The target was a beta-lactamase from Helicobacter, possibly represented by a single domain.

Target sequence: MKKVFVLFYMLVSLAFASDSSFDEVLAKAKQGDAEAQFLLGIMYYQGQGVKQDYKKAAEWFSKAAEQGLAEAQFYLGLMYVDGQGVRQDYKKAFEWYSKAAKQGNAKAQFYLGVMYAEGQGARQDYKKAVEWYSKAANQGDAEAQAYLGLMYIEGHGVRQDLKKAKEYFGLSCDSGLQLGCDAYRELNEGGI

Starting minibinder sequence: MAKLSRDSNGRLTEEGIAQLAAEVRRRLRRIPASDFSVSSAVRDLMNRLASGDFADFFGLRPR

All structures and effects described here are model predictions, and none has been tested by experiment.

## S51→W

The first variant, S51→W in the binder's second helix, left computed binding essentially unchanged. Serine had made no lasting contact, whereas tryptophan lay against target F5 and F8. This aromatic pairing brought no evident advantage, and the starting design remained the parent sequence.

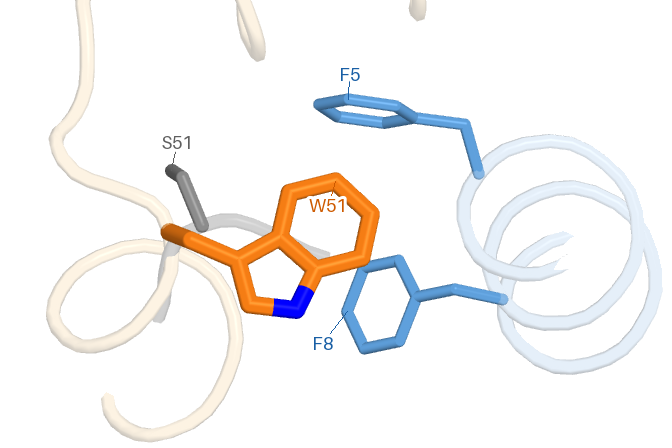
S51→W beside target F5 and F8, with the old side chain in gray, the new one in orange and target residues in blue. The close-ups each come from a single predicted structure, whose polar contacts are dashed; the text counts only contacts that most of the models share.

## L60→F

L60→F, in the binder's C-terminal loop, was computed to be neutral and was not kept. Leucine had only grazed target F16, and phenylalanine found no consistent partner, suggesting that this position contributed little.

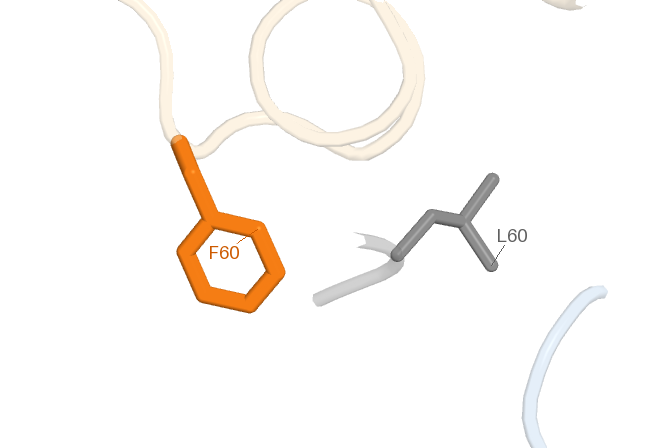
L60→F, with the old binder superimposed on the new pose and no target residue near enough to draw.

## V42→L

With V42→L in the second helix, the modelled interface held steady and the parent sequence stood. Both side chains merely brushed target Q46, so the extra carbon apparently buried little new surface.

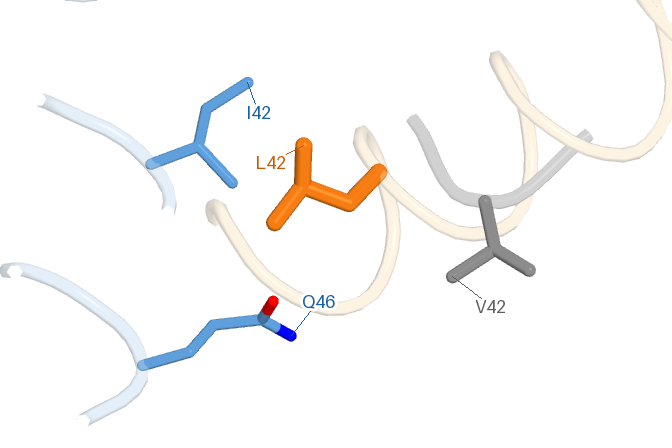
V42→L near target I42 and Q46, with the old binder superimposed on the new pose.

## L45→M

L45→M, one helical turn further on, made no appreciable difference to computed binding. The flexible methionine kept leucine's contact with target L39 and also reached F38, while binder D44 lost its proximity to the like-charged target E71. Neither change translated into a gain, and leucine was retained.

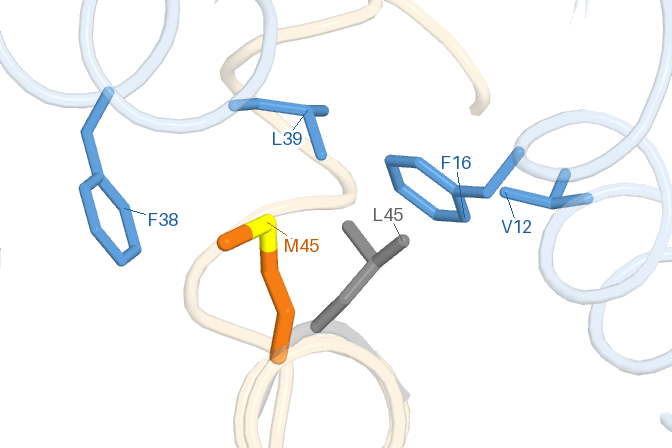
L45→M with target V12, F16, F38 and L39.

## V24→I + P32→L

Computed binding went up sharply with V24→I + P32→L, both in the first helix. Isoleucine preserved valine's hydrophobic contacts with target L150, F169 and L179 and extended to A183. Proline had scarcely reached target Y111, whereas leucine settled against F110, V114 and Y147. The pose also shifted: binder V38 met target L78 and M79 and formed a backbone hydrogen bond to D82, while binder L20 and I31 gave up some contacts.

Fuller coverage of nonpolar surface plausibly explained the gain, and replacing proline, which lacks a backbone hydrogen-bond donor, may have steadied the helix. Neither mutation was tried alone, so their contributions could not be separated. The pair became the new parent sequence.

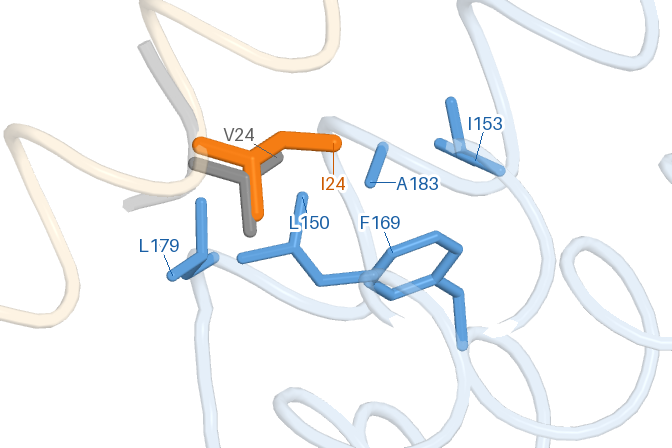
V24→I among target L150, I153, F169, L179 and A183.

## R11→K + F54→Q

R11→K + F54→Q left the modelled interface about as favorable as before, and neither mutation was kept. In the loop before the first helix, arginine had hydrogen-bonded to the backbone of target G191, while lysine only skimmed G190 and G191. In the third helix, phenylalanine's contact with target Y9 gave way to glutamine's marginal approach to F5 and Y9. Both original contacts therefore appeared dispensable.

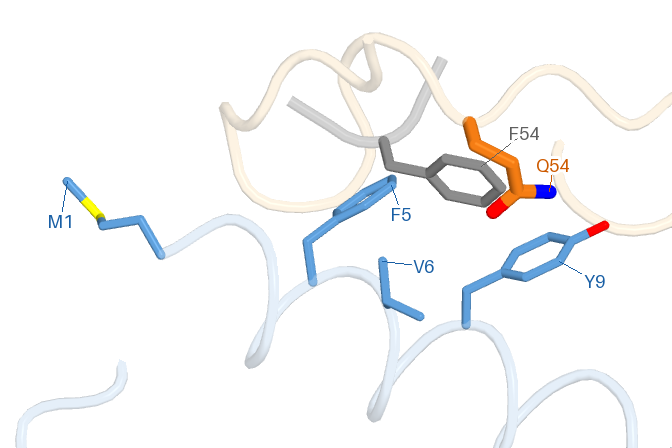
F54→Q with target M1, F5, V6 and Y9.

## F57→R

Computed binding hardly moved with F57→R in the third helix. In the current pose, phenylalanine lay only at the fringe of target E71. Arginine could in principle have paired with that carboxylate, but it made no persistent contact and was not adopted.

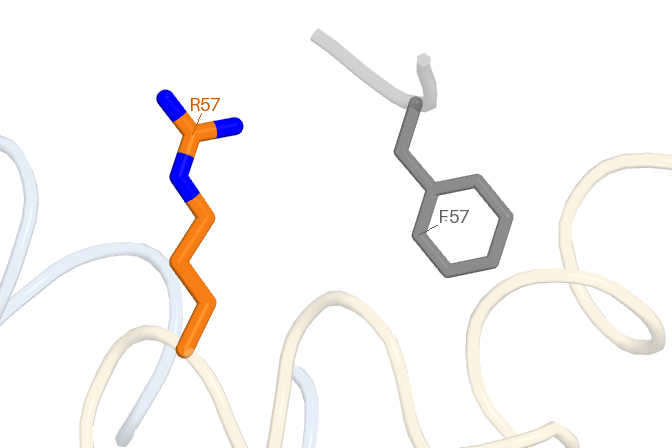
F57→R, with the old binder superimposed on the new pose and no target residue within drawing range.

## M1→E + F57→N

The variant M1→E + F57→N was also computed to be neutral, leaving the parent sequence in place. The binder's terminal methionine had rested against target D182 and E186, whereas glutamate, which shares their charge, kept only a faint contact with E186. Asparagine at position 57 had no regular partner. Both positions seemed to tolerate polar replacements.

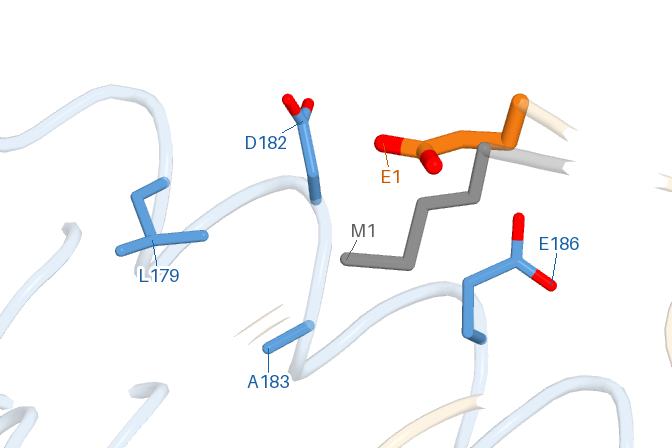
M1→E with target L179, D182, A183 and E186.

## L20→Y + M46→S

The modelled interface deteriorated with L20→Y + M46→S, and the pair was discarded. In the first helix, tyrosine retained leucine's contacts with target E186 and L187, added I153, F169 and A183, and hydrogen-bonded to the A183 backbone. In the second helix, serine traded methionine's contact with target F16 for a hydrogen bond to Q46.

Meanwhile, binder L12 lost its hold on target L187 and G190, including the backbone hydrogen bond to G190. The bulky tyrosine may have displaced this loop, although the loss could not be assigned to either mutation alone.

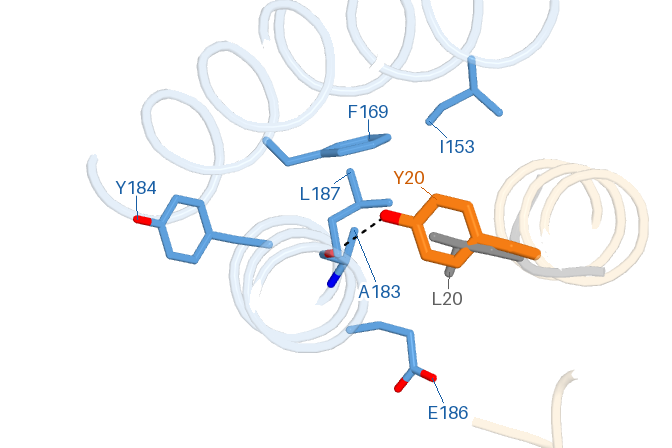
L20→Y among target I153, F169, A183, Y184, E186 and L187.

## F36→Q

F36→Q, in the loop after the first helix, was computed to be favorable. Phenylalanine had lain against target K107, F110 and Y111, while glutamine kept Y111 and formed a hydrogen bond to Y97. Nearby, binder L32 exchanged target Y147 for Y111, the backbone of binder D35 hydrogen-bonded to Y111, and binder I31 regained target E143. Binder V42 and L45 lost contacts with target Y75 and I42, respectively.

A slimmer polar side chain probably suited this site because it could engage a tyrosine hydroxyl while letting the end of the helix settle. This variant became the parent sequence.

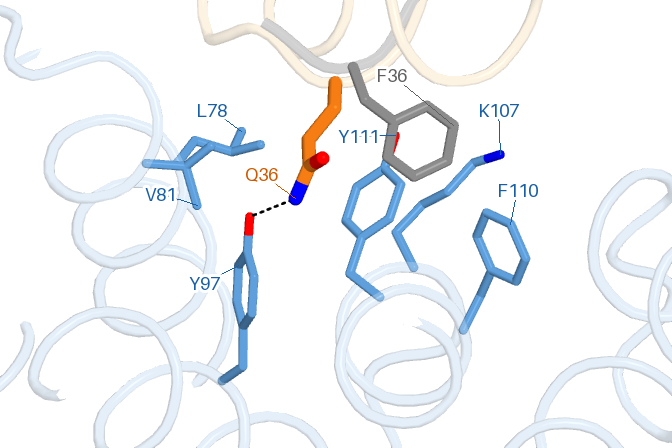
F36→Q with target L78, V81, Y97, K107, F110 and Y111.

## S39→K

S39→K in the second helix had no clear effect on computed binding and was set aside. A glancing contact with target Y45 became a hydrogen bond from the binder's backbone, an interaction that made no direct use of lysine's charge.

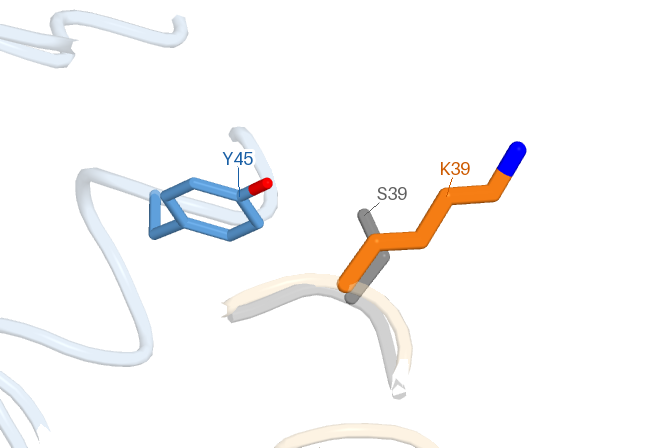
S39→K beside target Y45.

## M46→R

The modelled interface was neither better nor worse with M46→R. Methionine now only skirted target L14, whereas arginine lay along it and hydrogen-bonded to its backbone and to target Q48. The cost of ordering and desolvating a long, charged side chain may have offset these bonds, and methionine stayed.

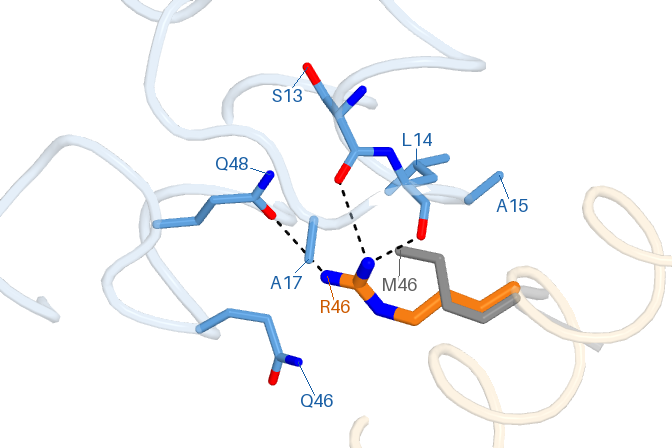
M46→R with target S13, L14, A15, A17, Q46 and Q48.

## L28→Y

Computed binding went down with L28→Y in the first helix, so the mutation was dropped. Leucine had fitted among target A146, Y147, L150 and L179. Tyrosine lost L150, and binder I31 and D35 both lost contact with target E143. The rigid ring and polar hydroxyl probably suited this hydrophobic recess less well than a branched aliphatic side chain, disturbing the following helical turns.

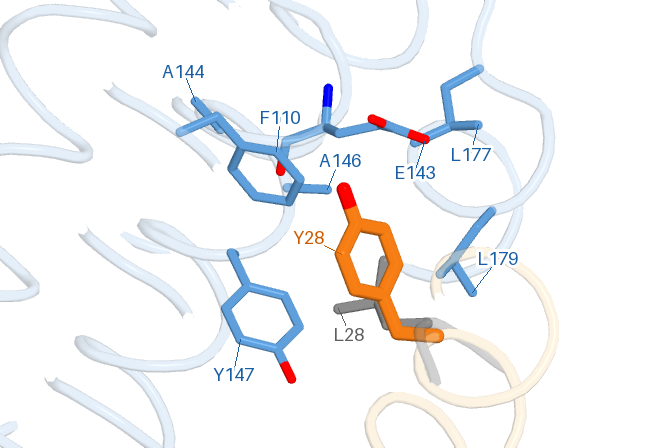
L28→Y among target F110, E143, A144, A146, Y147, L177 and L179.

## S51→W in a new background

On the current parent sequence, S51→W again left computed binding level and was not retained. Neither serine nor tryptophan engaged the target consistently, so the aromatic contacts seen in the first variant did not recur.

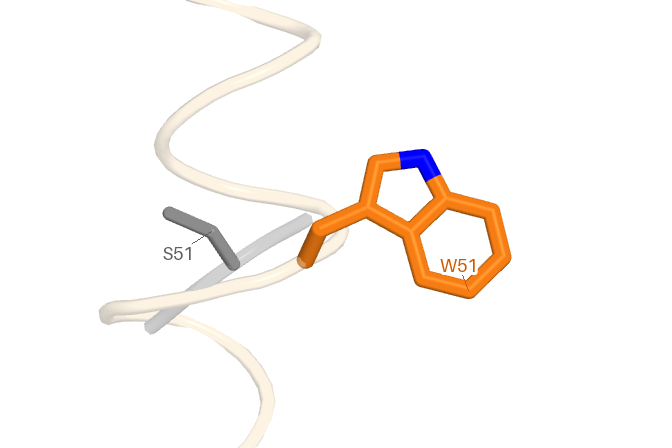
S51→W, with no target residue close enough to be shown.

## M46→R + S51→W

Combining M46→R + S51→W produced no meaningful change in the modelled interface. Arginine again lay against target L14 and bonded to its backbone, this time without the Q48 bond, while tryptophan remained unengaged. The mutations were as neutral together as apart, and the parent sequence was kept.

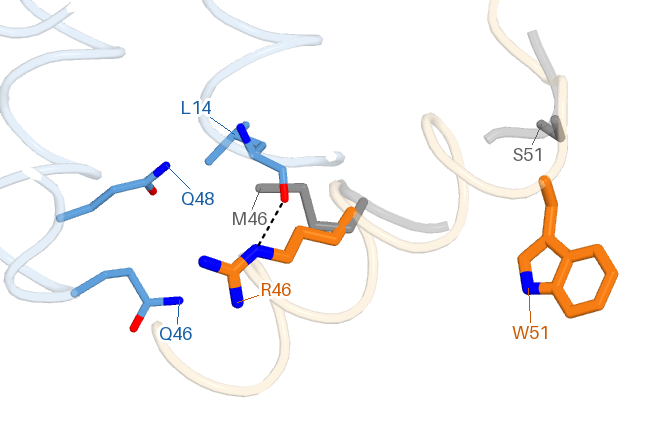
M46→R + S51→W with target L14, Q46 and Q48.

## D35→E

D35→E, at the end of the first helix, was computed to be neutral and was not carried forward. Glutamate preserved the backbone hydrogen bond to target Y111 but lost aspartate's contact with the like-charged E143. Any relief of repulsion may have been balanced by the lost packing.

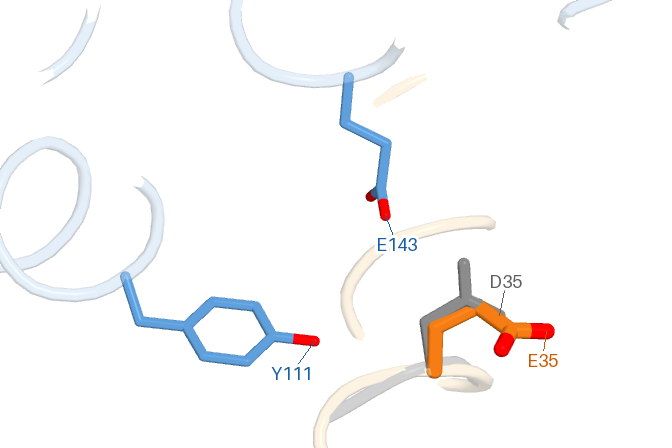
D35→E with target Y111 and E143.

## The resulting design

The best design carried V24→I + P32→L + F36→Q, and its computed binding was far above that of the starting design, with a confidently predicted interface.

Final sequence: MAKLSRDSNGRLTEEGIAQLAAEIRRRLRRILASDQSVSSAVRDLMNRLASGDFADFFGLRPR

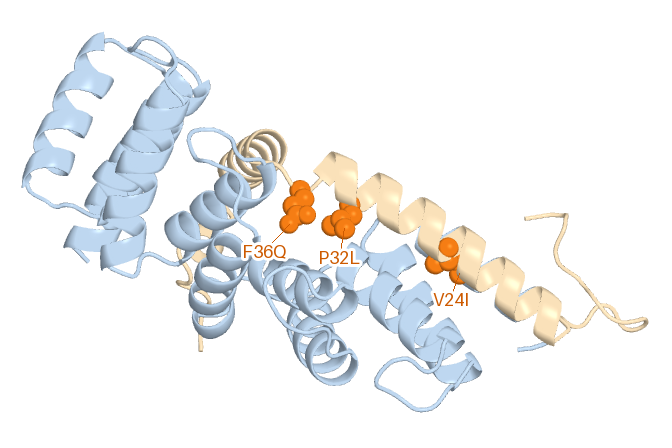
The final complex, with the target in pale blue, the binder in pale orange and side chains that differ from the start as orange spheres.

## What the predictions favor

The predictions favored a first helix presenting aliphatic side chains to the target's hydrophobic surface: binder I24 against L150, F169, L179 and A183, binder L28 against A146, Y147, L150 and L179, and binder L32 against F110, Y111 and V114. Just beyond the helix, they preferred glutamine to phenylalanine at binder position 36, within hydrogen-bonding reach of target Y97.

Other contacts in the final model were never mutated directly. Binder R6, R25, R27, R29 and R48 formed salt bridges with target E186, E154, D182, E118 and E71, respectively, suggesting a preference for positive charge around the hydrophobic center. Binder L12 held target L187 and G190, and binder V38 sat among target Y45, Y75, L78 and M79.

The substitutions tried at the binder's termini and in its second and third helices offered no predicted gain, even when they added contacts. The predictions argued against tyrosine at binder position 28 and, less certainly, against tyrosine at 20 or serine at 46, which were tried only together.